Interviewer: The target is a bacterial BrnT family toxin, with the sequence: MNPNFEWDEEKAETNLKQHKVSFDEGATVFSDPFSITIPDPDHSTDEERDLDIGTSDKGRILVVSYTERGTNIRIISCRKAEPTERRRYEEGNDQDDTDDRG

The starting minibinder is: NLSDEEIREELRERYEKMMKEYREIVEKYEDEAHEELREELIFLMLRLKRLLARDKPEYFDEIRELFVEIEEAMAEIRASQ

Predicted structure:
Amino acid sequence: MNPNFEWDEEKAETNLKQHKVSFDEGATVFSDPFSITIPDPDHSTDEERDLDIGTSDKGRILVVSYTERGTNIRIISCRKAEPTERRRYEEGNDQDDTDDRG
Amino acid sequence: NLSDEEIREELRERYEKMMKEYREIVEKYEDEAHEELREELIFLMLRLKRLLARDKPEYFDEIRELFVEIEEAMAEIRASQ
């Protein structure tokens, strides 16, 4: 789908076992036109990391941790969104419903 | 009189307007013929989102440049119908 993605295959396998989310599915979050981007609070010491919250091609709301490597996106981890994160994603994209009064 | 806060608000308003158009284009031009242009557009938008999320005045000029690049990329995809 997008040749700009890369990852460590061992980490992808571990992530799939632990979180039940493949990095291939995680990469599809970046094609979600409603996705949001948040700085990763894990304070990466080597590289600045970000979190994207969005809907995957399977219809799940995921959180993808990644860093930018030149023109590539390196996926570090991927998991289902927690309720607070899901609300943040939904509230950030809730303009159509909130504009109903106006 | 334009403070950093006023500039930030202007950039967010422009971003909100652009996102409506961006969402329409990404969903409409899903086919393989537009894949390269769509991938370029998505990458530019991701960079814009990252700079806006960091919320630093030193990025304001780059953010403005990205708005122009993204608008040009969207126009190119539309013209390629």

Designer: All structures and binding effects here are computed, and none come from measurements.

Interviewer: How do threonine in place of the binder's Phe43 and tyrosine in place of its Ala53 affect predicted affinity?

Designer: It decreases. In the starting design, our reference, Phe43 rests against the target's Thr71 and Ile73, and Ala53 against its Pro39, all on strands. The variant has no reliable pose. Threonine may fill too little space, or tyrosine too much, but the two effects can't be separated.

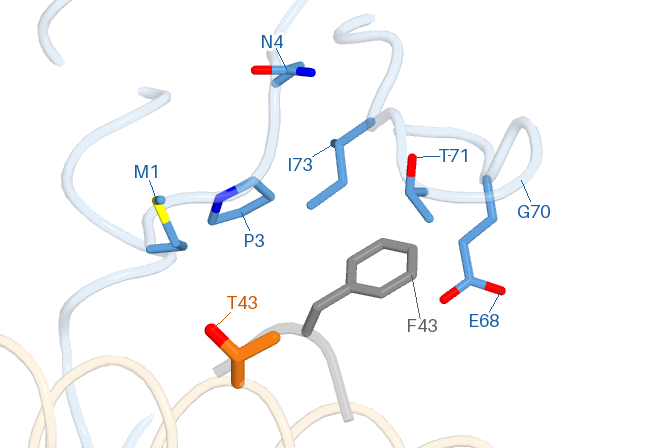
Threonine in place of Phe43 near the target's Thr71 and Ile73, with the old side chain gray, the new one orange and target residues blue. The close-ups each come from a single predicted structure, whose polar contacts are dashed; the text counts only contacts that most of the models share.

Interviewer: Is asparagine in place of Glu35 a downgrade from the reference?

Designer: No, it is essentially a lateral move in the predictions. Glu35, on the binder's second helix, only grazes the target's Met1, and asparagine finds no lasting partner. That charge seems to contribute little, and the reference stays.

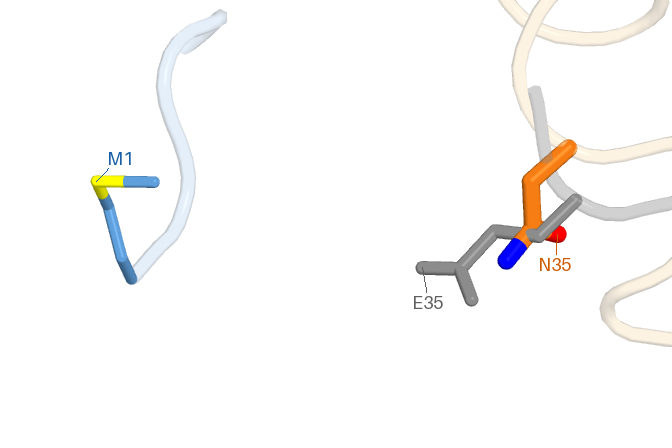
Asparagine in place of Glu35, beside the target's Met1.

Interviewer: Would you expect proline in place of Arg38 to destabilise the complex?

Designer: No, predicted stability stays about the same. Neither residue holds a contact with the target, but the pose shifts, perhaps because proline strains the second helix. The binder loses contacts with the target's Thr71 and Ile73, while its Val26 reaches the target's Phe34. Its Arg54 replaces Arg47 in a salt bridge to the target's Glu68. These changes may cancel out, and the proline isn't kept.

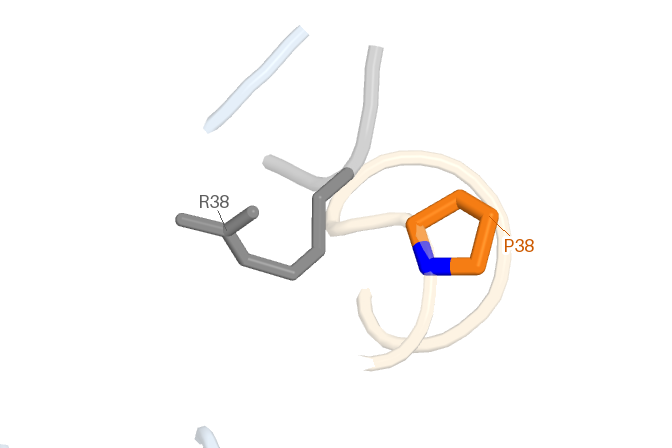
Proline in place of Arg38, with no target residue close enough to show.

Interviewer: With lysine in place of Glu35 and serine in place of Arg54, does the binder attach better?

Designer: No, it is predicted to attach less well, with no dependable pose. Arg54 forms salt bridges with the target's Glu48 and Asp50, which short, neutral serine cannot replace. That seems a likelier cause than the change at peripheral position 35, though neither mutation is tried alone.

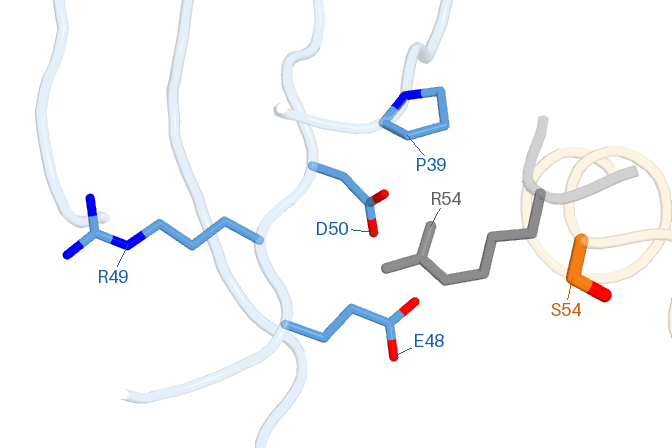
Serine in place of Arg54, near the target's Pro39, Glu48 and Asp50.

Interviewer: What does valine in place of Glu27 do to affinity?

Designer: Predicted affinity increases, and this becomes the reference. Glu27, on the first helix, lies against Pro33 in a target loop, whereas valine only skims it, so the contacts don't explain the gain. Removing a negative charge near the target's Asp32 might help, but that is conjecture.

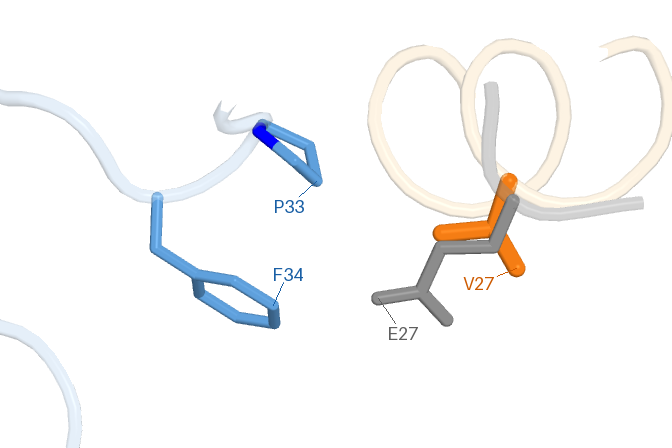
Valine in place of Glu27, beside the target's Pro33 and Phe34.

Interviewer: Should methionine in place of Phe43, with valine in place of Leu46, count as a downgrade?

Designer: No, it is a large predicted upgrade, and both mutations carry forward. Phe43 touches the target's Pro3, Thr71 and Ile73, and methionine keeps only Ile73. Valine meets the target's Phe30, Tyr66 and Ile73, just as leucine does. Elsewhere, the binder's Arg23 gains a hydrogen bond to the target's Asn93, and its Arg54 to the backbone of the target's Arg49. Slimmer hydrophobic side chains may let the helix settle more comfortably, though neither mutation can take sole credit.

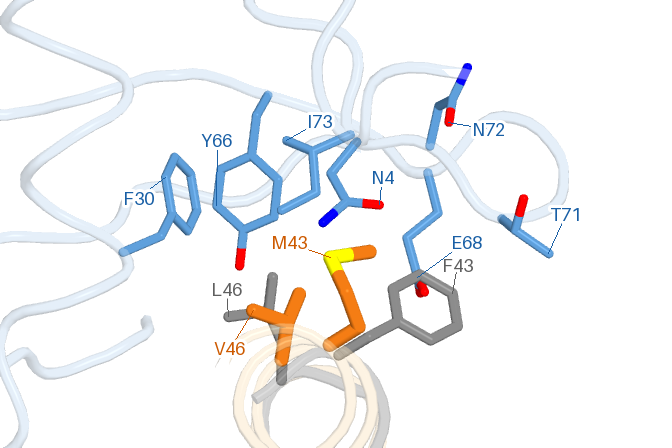
Methionine in place of Phe43 and valine in place of Leu46, near the target's Phe30, Tyr66 and Ile73.

Interviewer: Is arginine in place of Ile42 likely to destabilise the complex?

Designer: Yes, the modelled complex is less stable, so the reference stands. Ile42 sits against Phe30 and Ser31 on a target helix. Arginine keeps Phe30 but trades Ser31 for Phe5, and the hydrogen bonds just gained by the binder's Arg23 and Arg54 disappear. A long, charged side chain probably suits this largely nonpolar spot poorly.

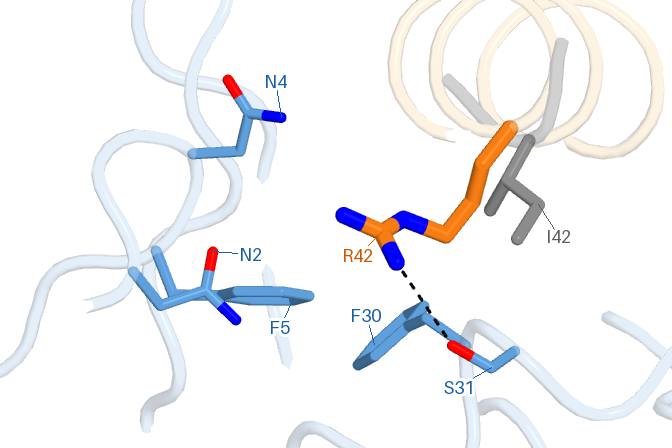
Arginine in place of Ile42, near the target's Phe5, Phe30 and Ser31.

Interviewer: Does the binder attach better with leucine in place of Met19?

Designer: No, predicted attachment is about as before. From the first helix, either residue only brushes the target's Pro33, so this hydrophobic exchange changes little. The reference keeps methionine.

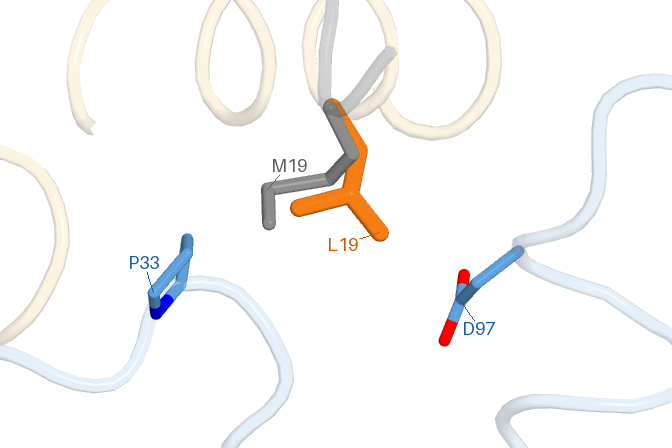
Leucine in place of Met19, near the target's Pro33 and Asp97.

Interviewer: How does affinity respond to leucine in place of Met19 together with alanine in place of Arg23?

Designer: Computed affinity increases, making this the reference. Alanine gives up arginine's hydrogen bonds to the target's Asn93 and Pro33 backbone, but still nestles against Pro33 and Phe34. Leu19 now reaches Phe34 too, and the binder's Lys49 picks up a hydrogen bond to the Pro33 backbone. Since leucine alone makes no clear difference, alanine seems to be the key, by itself or in partnership. Removing the long arginine may leave room for the target's loop.

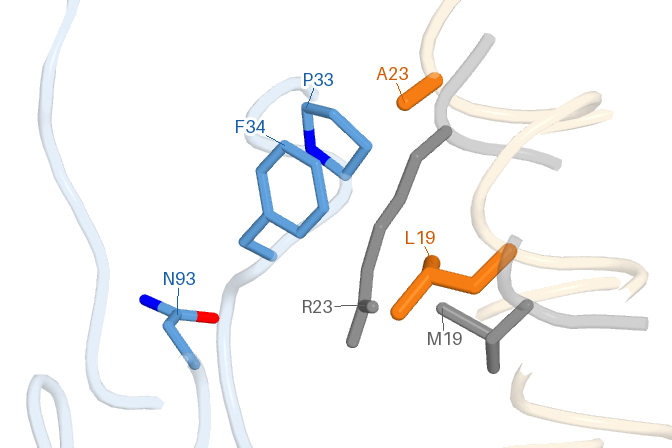
Alanine in place of Arg23 and leucine in place of Met19, near the target's Pro33, Phe34 and Asn93.

Interviewer: Are methionine in place of Glu39 and glutamine in place of Arg47 a step down?

Designer: No, they are predicted to be a sideways move, and neither is kept. Glu39 hardly meets the start of the target chain, while methionine lies against Asn4 and Phe5 there. Glutamine, however, loses Arg47's salt bridge to the target's Glu68. The added packing may offset the lost charge pair, or both may matter little.

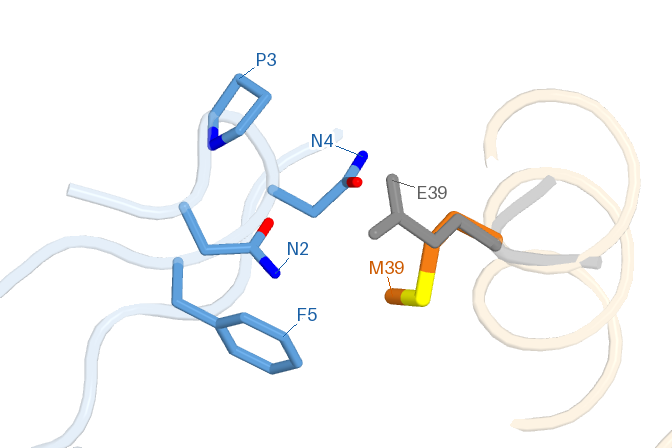
Methionine in place of Glu39, near the target's Asn4 and Phe5.

Interviewer: Would methionine in place of Val46 and histidine in place of Arg50 destabilise the complex?

Designer: Yes, they are predicted to destabilise it greatly. In this reference Val46 touches the target's Ile73, and methionine adds Phe30 and Tyr66. Arg50 lies across the target's Tyr66 and forms salt bridges with its Asp50 and Glu68. Histidine hydrogen-bonds to the target's Glu48 and Asp50 but makes no salt bridge. I suspect the shorter, mostly neutral histidine, although methionine could also crowd the interface.

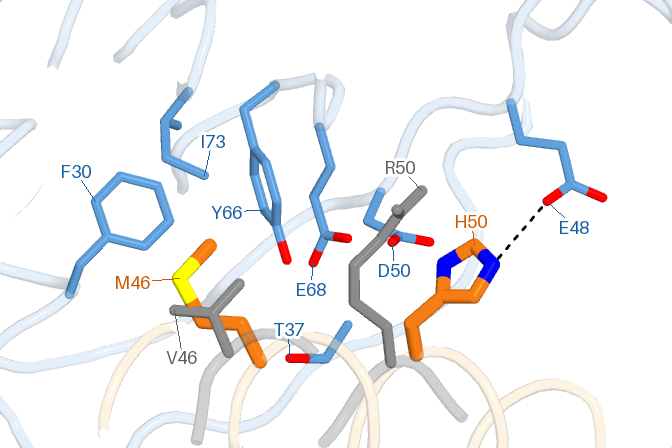
Histidine in place of Arg50 and methionine in place of Val46, near the target's Asp50, Tyr66, Glu68 and Ile73.

Interviewer: Is attachment better with glutamate in place of Lys49 and tryptophan in place of Tyr59?

Designer: No, it is predicted to be far weaker, and no convincing pose emerges. Lys49 hydrogen-bonds to the target's Ser35 and to the backbone of Pro33 and Ser35. Glutamate's side chain can't donate such bonds, and it brings negative charge to an acidic target. Tyr59, on the third helix, scarcely reaches the target's Glu48, so I lean towards the charge reversal as the cause, without ruling out the bulky tryptophan.

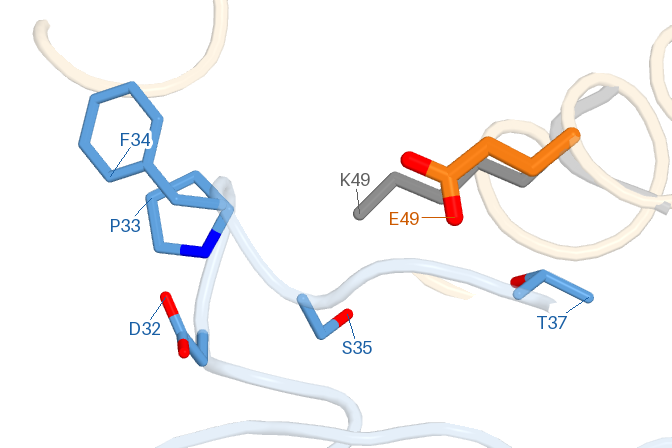
Glutamate in place of Lys49, laid onto the reference pose near the target's Asp32, Pro33 and Ser35.

Interviewer: What is the effect on affinity of lysine in place of Arg50?

Designer: Predicted affinity decreases. Lysine keeps the salt bridge to the target's Glu68, but loses the bridge to its Asp50, the packing on its Tyr66 and a hydrogen bond to its Glu48 backbone. Positive charge alone appears insufficient. Arginine's broad, flat tip can engage several partners at once, and it stays in the reference.

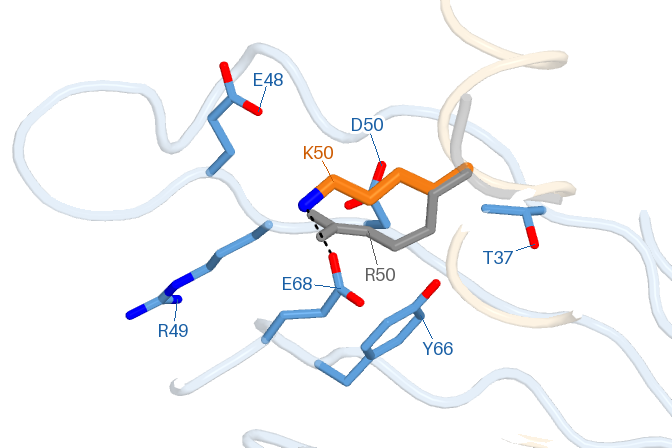
Lysine in place of Arg50, among the target's Glu48, Asp50, Tyr66 and Glu68.

Interviewer: Is the variant with asparagine in place of Lys49 and tyrosine in place of Arg50 a downgrade?

Designer: Yes, a large predicted downgrade, without a trustworthy pose. Asparagine is probably too short to reproduce lysine's bonds to the target's Pro33 and Ser35, and tyrosine has no charge to pair with the target's Asp50 and Glu68. Either loss could contribute.

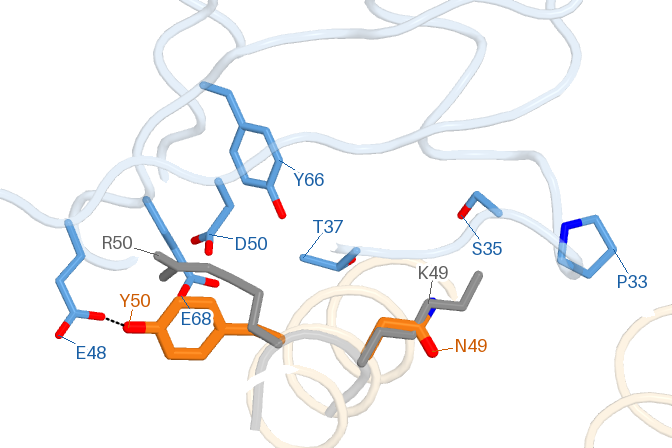
Tyrosine in place of Arg50 and asparagine in place of Lys49, near the target's Ser35, Asp50 and Glu68.

Interviewer: Do you expect phenylalanine in place of Tyr22 and leucine in place of Ile42 to destabilise the complex?

Designer: Yes, computed stability falls. Phenylalanine rests on the target's Pro33 as tyrosine does, while leucine keeps the target's Ser31 but loses Phe30. Isoleucine's branching may fit that surface better, though tyrosine's missing hydroxyl could also matter. The reference is unchanged.

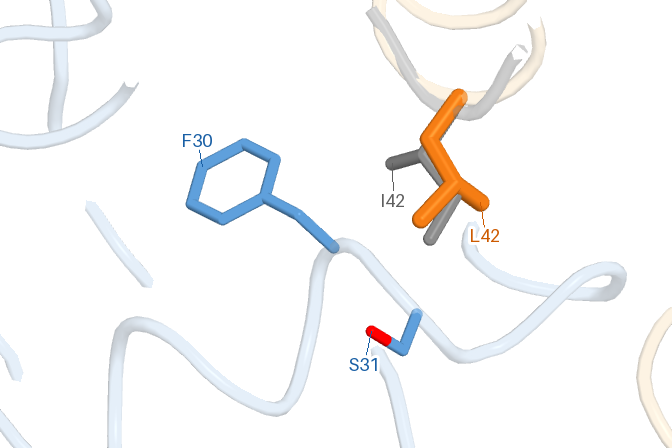
Leucine in place of Ile42, beside the target's Phe30 and Ser31.

Interviewer: Does the binder hold on better with threonine in place of Arg50 and phenylalanine in place of Tyr59?

Designer: No, it is predicted to hold less well. Threonine hydrogen-bonds to the target's Tyr66 and touches its Glu68, but arginine's salt bridges are gone. Phenylalanine loses Tyr59's faint contact with the target's Glu48. Leaving the acidic patch without its arginine is the more plausible cause, though the pair can't establish that.

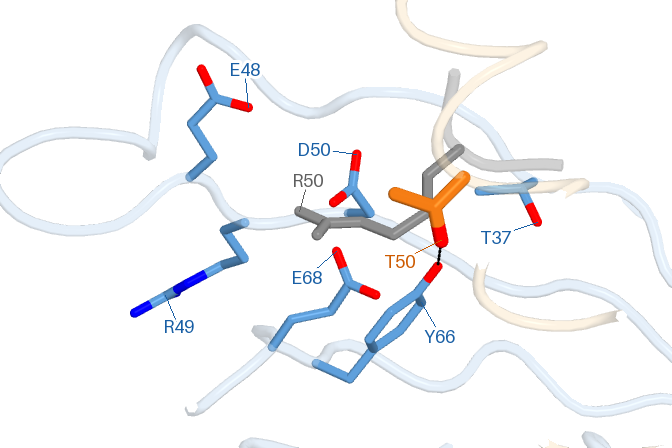
Threonine in place of Arg50, near the target's Asp50, Tyr66 and Glu68.

Interviewer: How do lysine in place of Glu39 and lysine in place of Arg50 affect affinity?

Designer: Modelled affinity decreases. Lys39 makes closer contact with the target's Asn2 and Pro3 than glutamate does. Lys50 forms salt bridges with the target's Glu48 and Glu68, but again lacks arginine's bridge to Asp50 and its packing on Tyr66. Lys50 is unfavourable alone, and Lys39 doesn't rescue it.

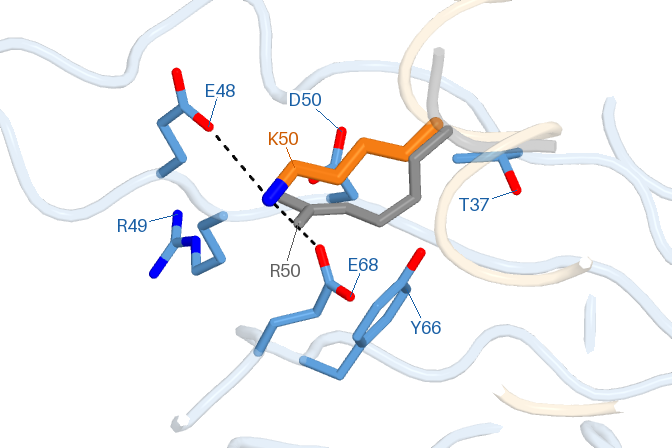
Lysine in place of Arg50, near the target's Glu48, Asp50 and Glu68.

Interviewer: Which design is best overall?

Designer: The one carrying Leu19, Ala23, Val27, Met43 and Val46. It is predicted to bind far better than the starting design, with a confidently modelled interface. Its sequence is: NLSDEEIREELRERYEKMLKEYAEIVVKYEDEAHEELREELIMLMVRLKRLLARDKPEYFDEIRELFVEIEEAMAEIRASQ

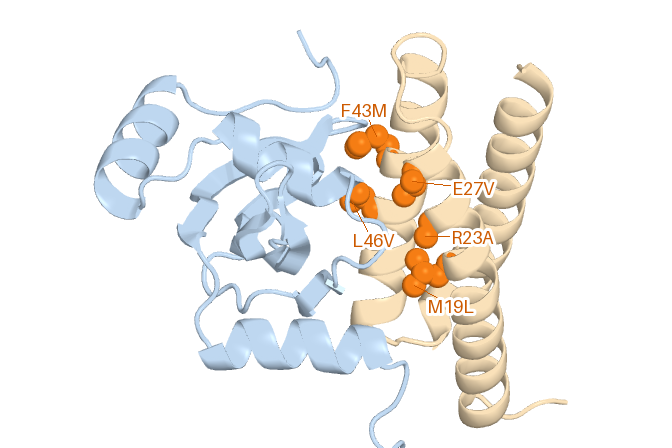
The final complex, with the target pale blue, the binder pale orange and side chains that differ from the start as orange spheres.

Interviewer: What does this target want from a binder?

Designer: The predictions favor positive side chains on the second helix, facing the target's acidic strands. The clearest case is Arg50, which spans the target's Asp50, Tyr66 and Glu68. Every variant replacing it fares worse, even with lysine. Arg54 pairs with the target's Glu48 and Asp50, and Lys49 bonds to its Pro33 and Ser35, though both are only changed alongside other mutations. Arg47's salt bridge seems more negotiable.

They also favor moderately sized hydrophobic residues: Ile42 against the target's Phe30 and Ser31, and Met43 and Val46 against its Ile73. On the first helix, Leu19, Tyr22 and a small Ala23 cradle the target's Pro33 and Phe34, with valine preferred to glutamate at 27.

They argue against arginine at 42 and, less directly, against bulk in place of Ala53 beside the target's Pro39, or removing the positive charge at 49 or 54. More contacts do not by themselves mean stronger predicted binding to this target.